Side-chain changes in a minibinder against a DUF4242 domain-containing protein

The target is a DUF4242 domain-containing protein from Alphaproteobacteria.

Target sequence: MTSEDPLYVPKTGCRMFKVCVYNAEVRELVKSNRSHGLFDDDWAEVHCQQVCASDEGEARQMAEKRYPAKDGFVVSEITALAFTE

Starting minibinder sequence: SIERLLEALRENLGLSEKALKRVRATLEKYKDEPNFDELVALLIRRIRDNAEYYREQGYSPAEFAQELRFTLKPILGKRWEVVDEVLEIAINQ

The two are predicted to dock like this:
Amino acid sequence: MTSEDPLYVPKTGCRMFKVCVYNAEVRELVKSNRSHGLFDDDWAEVHCQQVCASDEGEARQMAEKRYPAKDGFVVSEITALAFTE
Amino acid sequence: SIERLLEALRENLGLSEKALKRVRATLEKYKDEPNFDELVALLIRRIRDNAEYYREQGYSPAEFAQELRFTLKPILGKRWEVVDEVLEIAINQ
Repeated sequence: MTSEDPLYVPKTGCRMFKVCVYNAEVRELVKSNRSHGLFDDDWAEVHCQQVCASDEGEARQMAEKRYPAKDGFVVSEITALAFTE
Repeated sequence: SIERLLEALRENLGLSEKALKRVRATLEKYKDEPNFDELVALLIRRIRDNAEYYREQGYSPAEFAQELRFTLKPILGKRWEVVDEVLEIAINQ
């Protein structure tokens, strides 16, 4: 759809960002054929999701609230997704 | 500990004493599991570190509980379904 299509309206006046995260503690344990006591082994791999934020700084804050570094999570990518007119 | 988690739930998610009794009963089934203390500490931290942020964003206690469930369920191993159960109680009280 073109940028003139009224059907696309961001719910909060936000932009969409691709956020990718993995868990370094899980990754190191999986390398040693061990499992983390709390987190799923799948977190050794990068997981990407879309978030709705006003800017990259807010997207990073949202990601860090969901995936705290002190629990071993690493935000490996934050990329603004195109919002075409 | 379980008691500290119950207090965090009361203070930040507004659980009634009846809901807290249900939560306690649910958690007691897992108290002897390896890493249970670590799980409880994680939950307490997630609740307390995020409560002000989501309150400032306009989230109700139930909406905060839903966000906690949505963010925790994908990261926790399947053995920790108790977390989903606890947060369902908080959402539906």

Every gain, loss or lack of effect described here, like every structure, is a computed estimate and not a measurement.

1. The change L76H, in the binder's helix 4, gives about as good a predicted binder as the starting design, which remains the baseline. Leucine rests against target L38 and F39. Histidine still touches F39, reaches D40 and forms hydrogen bonds with the backbone of this target loop, while binder P74 and I75 lose contact with target W43, and I75 also with Y67. The new polar contacts may roughly offset the lost packing.

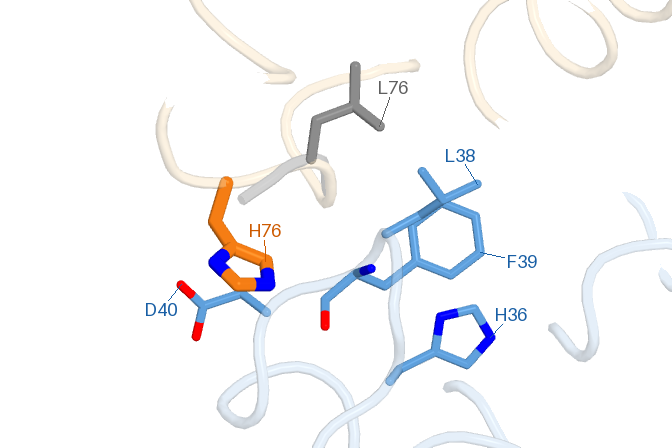
L76H beside target H36, L38, F39 and D40, with the old binder overlaid on the new pose, the old side chain gray, the new one orange and target residues blue. The close-ups each come from a single predicted structure, whose polar contacts are dashed; only those that persist from model to model count as bonds in the text.

2. I75Y, one position earlier in helix 4, makes a poorer predicted binder. Isoleucine sits among the target's aromatic F39, W43, Y67 and F73, and its backbone is hydrogen-bonded to that of target D40. Tyrosine meets the same rings but loses that bond. The backbone bond from binder G77 to target L38 and the salt bridge from binder R46 to target D71 also disappear, suggesting that the bulky ring keeps its neighbors from seating properly.

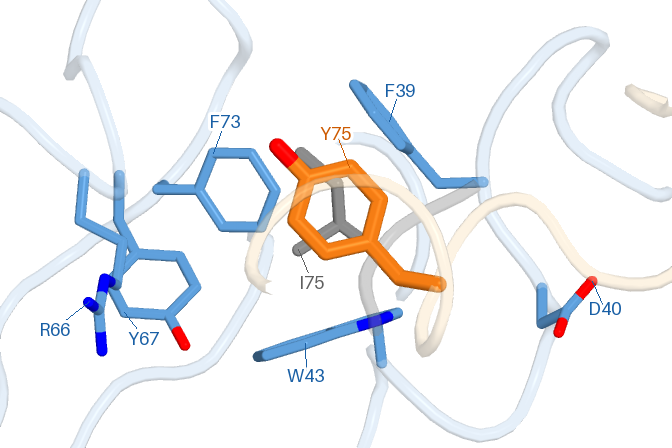
I75Y among target F39, D40, W43, R66, Y67 and F73.

3. With N35S, in a binder loop, the variant is neither a better nor a poorer predicted binder, and the baseline stands. Asparagine and serine both lie against target G37, so either small polar side chain appears adequate here.

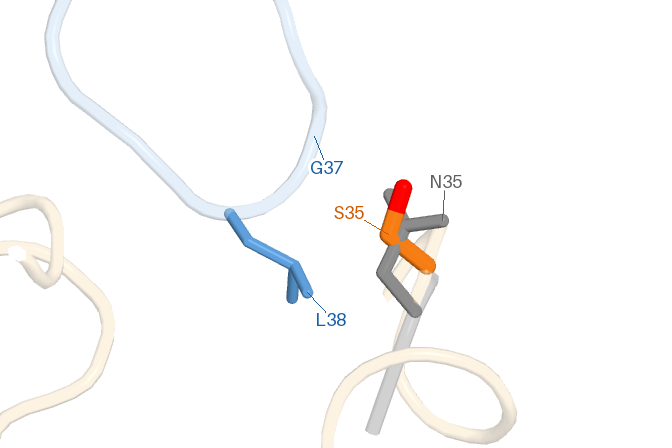
N35S next to target G37 and L38.

4. The I75P variant is a far poorer predicted binder. It cannot be placed reliably on the target, so there are no new contacts to compare with the old. Proline lacks an amide hydrogen and restricts the backbone, which could distort the end of helix 4 just where isoleucine engages target D40 and the aromatic cluster.

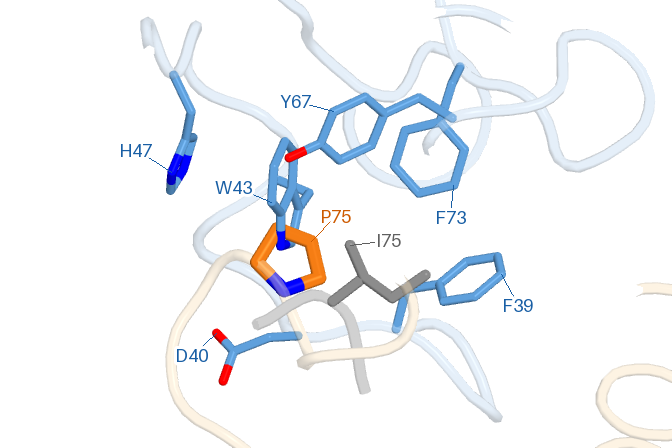
I75P, overlaid on the earlier design's pose, with target F39, D40, W43, H47, Y67 and F73.

5. R45Q, in helix 3, yields a better predicted binder and becomes part of the baseline. Arginine forms a salt bridge with target D71, whereas glutamine lies against target K70. Because these opposite target charges are adjacent, arginine may be repelled by one even as it is attracted to the other. A neutral polar side chain would avoid that conflict, while binder R46 still pairs with D71.

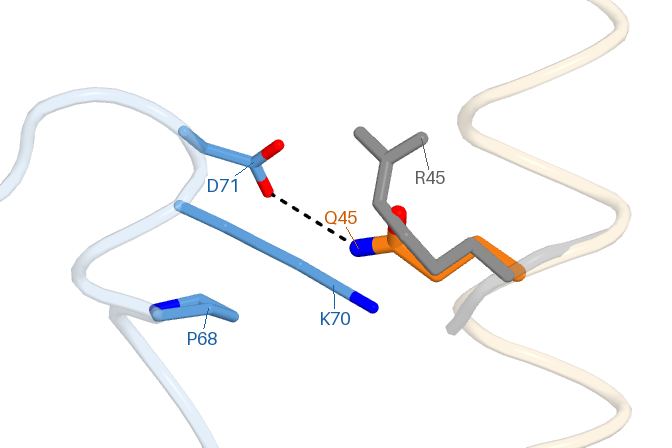
R45Q with target P68, K70 and D71.

6. L76H, now made alongside Q45, produces a poorer predicted binder. Histidine trades leucine's nonpolar contacts with target L38 and F39 for a backbone bond to L38 and contact with D40. The binder shifts: its F70 reaches target P6 and R66, but P74 and I75 part from target W43, and I75 loses its backbone bond to D40. The new contacts apparently fail to repay the disturbance at the end of helix 4.

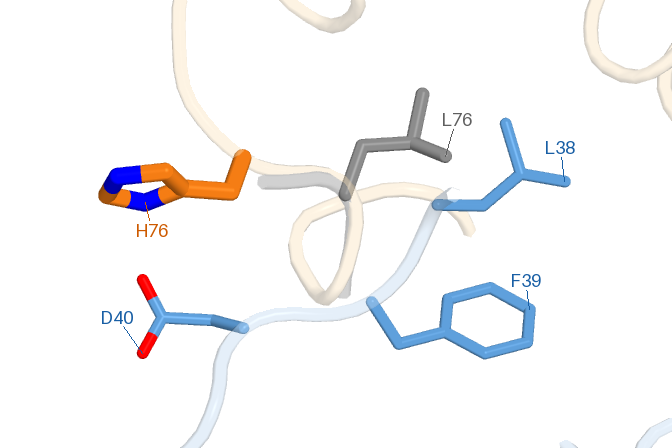
L76H in the Q45 background, near target L38, F39 and D40.

7. Changing helix 3 by L42F results in a poorer predicted binder. Phenylalanine preserves leucine's contacts with target L38 and F39 and extends to D71, while binder Q45 loses touch with target K70. A nonpolar ring is an indifferent partner for a carboxylate, and its bulk may displace the nearby glutamine.

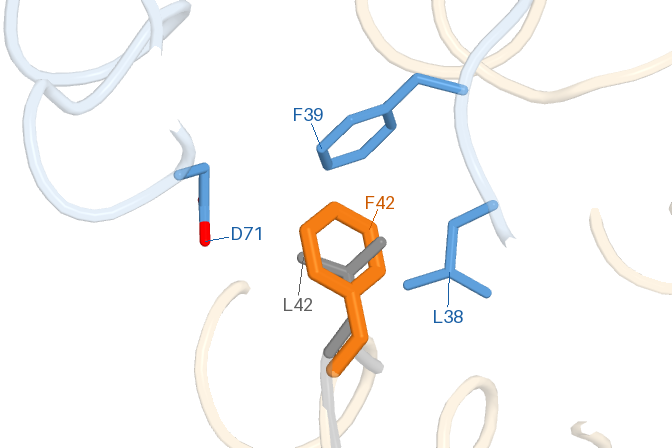
L42F with target L38, F39 and D71.

8. G77A, in the loop after helix 4, gives a much poorer predicted binder. The glycine backbone forms a hydrogen bond with that of target L38. Alanine touches target D40 instead, and binder W80 loses both its bond to the target G37 backbone and its contact with L38. Glycine can adopt backbone angles that are costly for other residues, so even an added methyl group may reshape this turn.

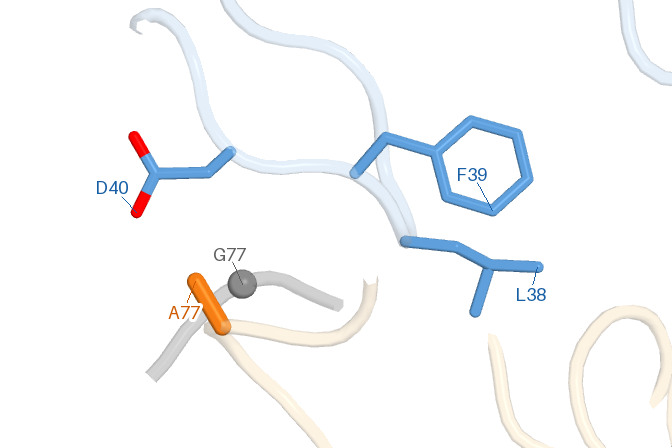
G77A beside target L38, F39 and D40.

9. The variant carrying Q57R, in helix 3, is a better predicted binder, and R57 joins Q45 in the baseline. Glutamine has no persistent contact with the target. Arginine only grazes target E58 and Q61, but binder Y53 now also leans on Q61. Attraction toward the acidic E58 may help settle this end of the helix, although no salt bridge is seen.

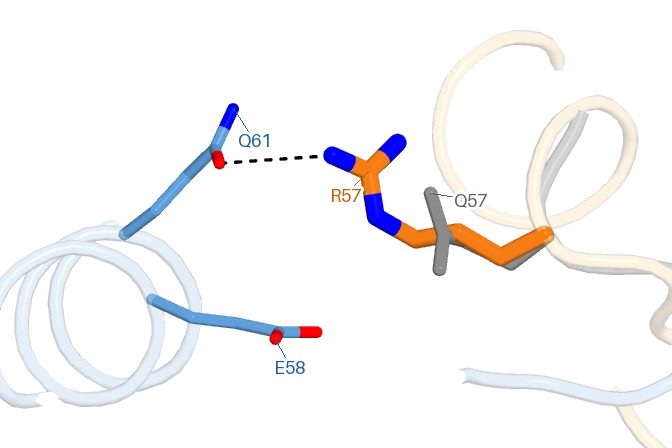
Q57R near target E58 and Q61, with the old binder overlaid on the new pose.

10. I75A leaves the design a poorer predicted binder. Alanine retains the backbone bond to target D40 and still touches F39 and W43, but no longer reaches Y67 or F73. Binder N50 gains a hydrogen bond to the target K65 backbone, which seems too little to compensate for an underfilled aromatic cluster.

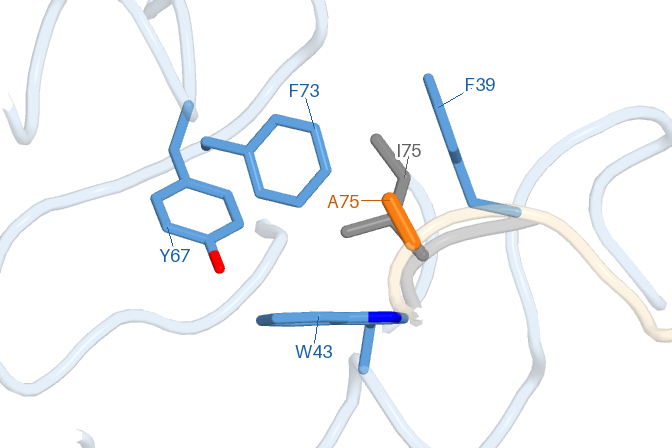
I75A among target F39, W43, Y67 and F73.

11. With L76F, the design is a poorer predicted binder. Phenylalanine contacts target L38 and F39 just as leucine does, and binder T71 gains contact with target Y67. However, the backbone bond between binder G77 and target L38 is lost. Nonpolar character alone seems insufficient at position 76, where the side chain's shape probably affects how the following loop lies.

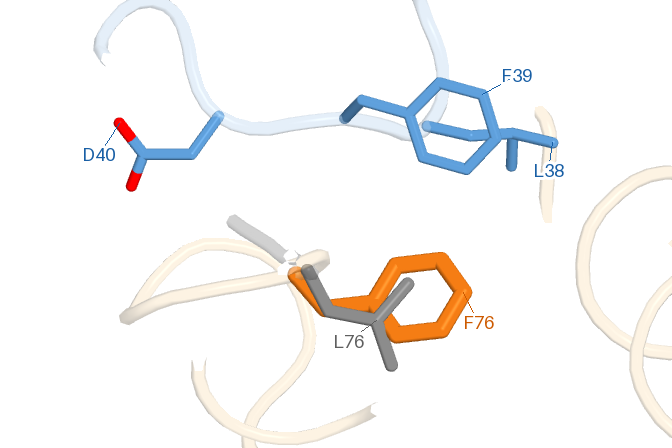
L76F next to target L38, F39 and D40.

12. R57F makes a poorer predicted binder, so arginine stays. The light contact with target E58 and Q61 vanishes, and phenylalanine finds no lasting partner. Binder Y53 also leaves Q61, and binder D49 loses its backbone hydrogen bond to target K65. These losses support the inference that a long, positive side chain here helps hold helix 3 against the target.

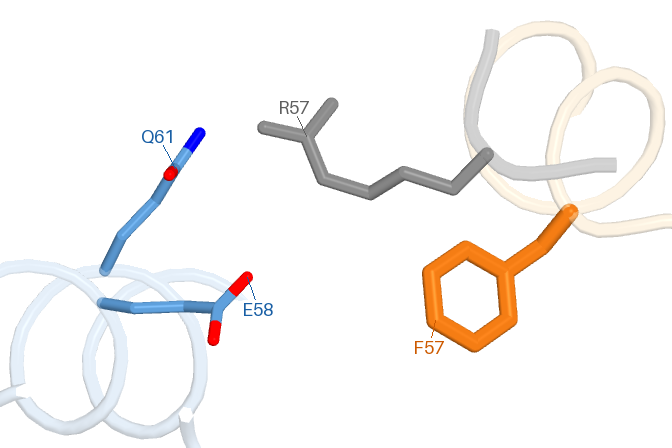
R57F with target E58 and Q61.

13. The L39N variant, changed in helix 3, is a far poorer predicted binder. In the baseline, binder L39 joins L42, L76 and W80 around target L38. With asparagine, no dependable bound arrangement emerges. A polar amide may spoil this nonpolar patch or the binder's own packing, but there are no contacts to settle the question.

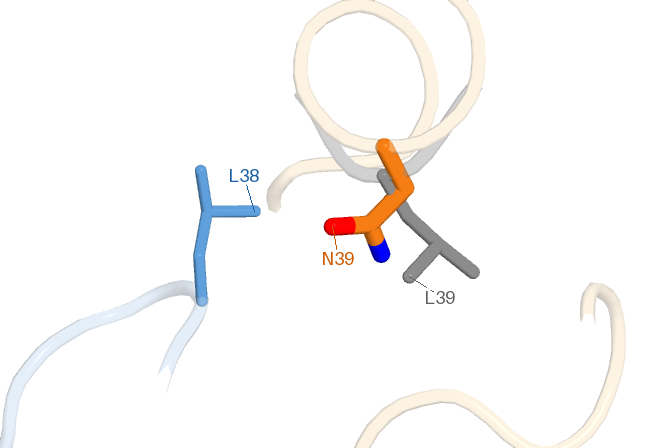
L39N beside target L38.

14. Y54R, also in helix 3, gives a poorer predicted binder. Tyrosine merely brushes target K65, and arginine makes no consistent target contact. Binder F70 picks up target S3 and E4, but along helix 3, R46 and D49 lose their hydrogen bonds to target R66 and K65, respectively, and Y53 separates from target Q61. The tyrosine may therefore matter mainly by positioning its neighbors.

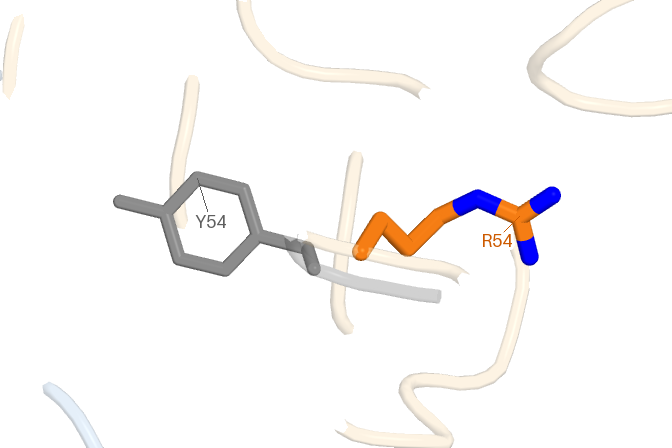
Y54R, with the old binder overlaid on the new pose and no target residue near enough to be drawn.

15. I75Q produces a better predicted binder and is carried forward with Q45 and R57. Glutamine keeps isoleucine's contacts with target F39, W43, Y67 and F73, as well as the backbone bond to D40, and adds a hydrogen bond to the target R66 backbone. Its flexible chain plausibly supplies the reach that alanine lacks without the bulk of tyrosine. A polar group can thus suit an aromatic site when a hydrogen-bond partner is within range.

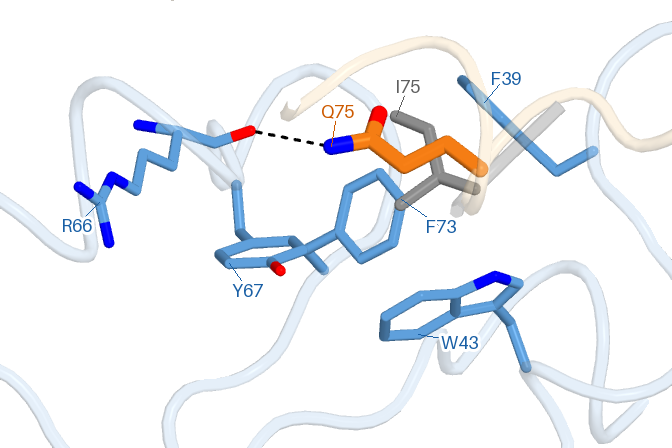
I75Q among target F39, W43, R66, Y67 and F73.

16. L76H, made on the baseline containing Q45, R57 and Q75, is a much poorer predicted binder. Histidine stays against target F39 but replaces leucine's nonpolar contact with L38 by a hydrogen bond to that residue's backbone. This local exchange does not by itself explain the size of the loss. Since the same change is neutral in the starting design, its cost appears to depend on the rest of the interface.

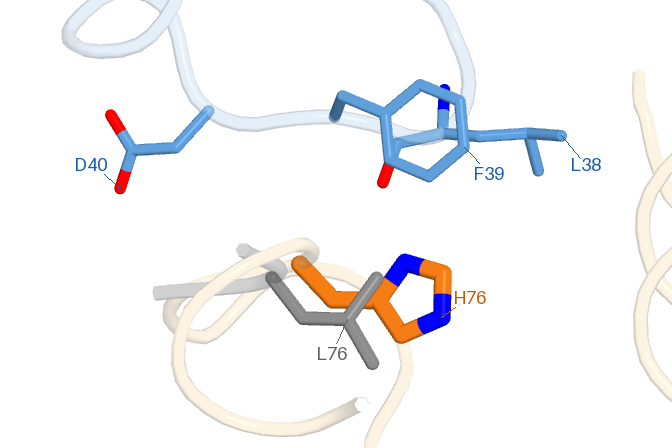
L76H in the Q45, R57 and Q75 background, near target L38, F39 and D40.

17. E38A, in the binder's helix 3, gives a comparable predicted binder and is not retained. Alanine touches target L38 as glutamate does, and binder R79 gains a hydrogen bond to the target H36 backbone. The glutamate's charge seems to contribute little to the contact with this leucine.

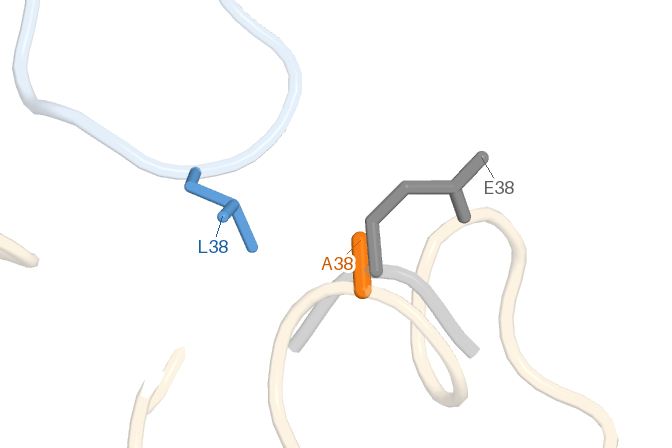
Binder change E38A next to target L38.

The best design overall is variant 15, which combines R45Q, Q57R and I75Q. It is a far better predicted binder than the starting design, and its interface is modelled with confidence.

Final sequence: SIERLLEALRENLGLSEKALKRVRATLEKYKDEPNFDELVALLIQRIRDNAEYYRERGYSPAEFAQELRFTLKPQLGKRWEVVDEVLEIAINQ

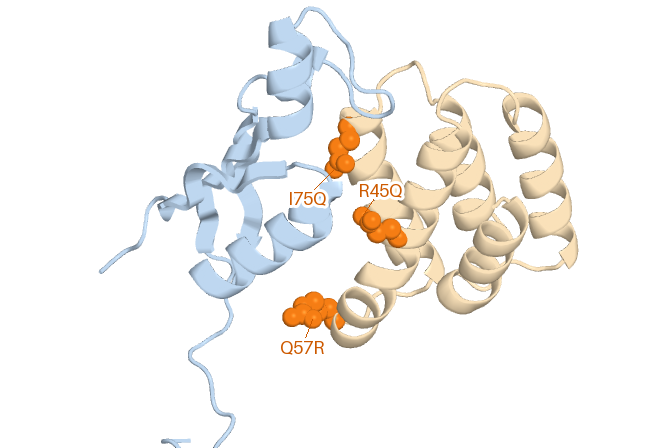
The whole final complex, with the target pale blue, the binder pale orange and the side chains changed by R45Q, Q57R and I75Q as orange spheres.

The predictions favor a binder that covers target L38 and F39 with nonpolar side chains and forms hydrogen bonds to the backbone of their loop. Leucine suits binder positions 39, 42 and 76, and glycine at 77 appears to let W80 reach target G37 and L38. At the aromatic cluster of target F39, W43, Y67 and F73, binder position 75 does best with glutamine, which spans the site and also bonds to the target R66 backbone.

Along helix 3, the predictions favor side chains matched to the target's local charges: neutral glutamine at 45 beside target K70 and D71, and arginine at 57 near target E58. Binder R46, D49 and E67 form salt bridges with target D71, K70 and R66, respectively, and binder Y53 lies against target Q61, M62 and K65, although no variant tests these positions directly. Binder positions 35 and 38 tolerate the smaller residues tried.

The predictions most strongly disfavor proline at binder position 75, alanine at 77, asparagine at 39 and, in the final background, histidine at 76. They also weigh against alanine or tyrosine at 75, phenylalanine at 42, 57 or 76, and arginine in place of Y54.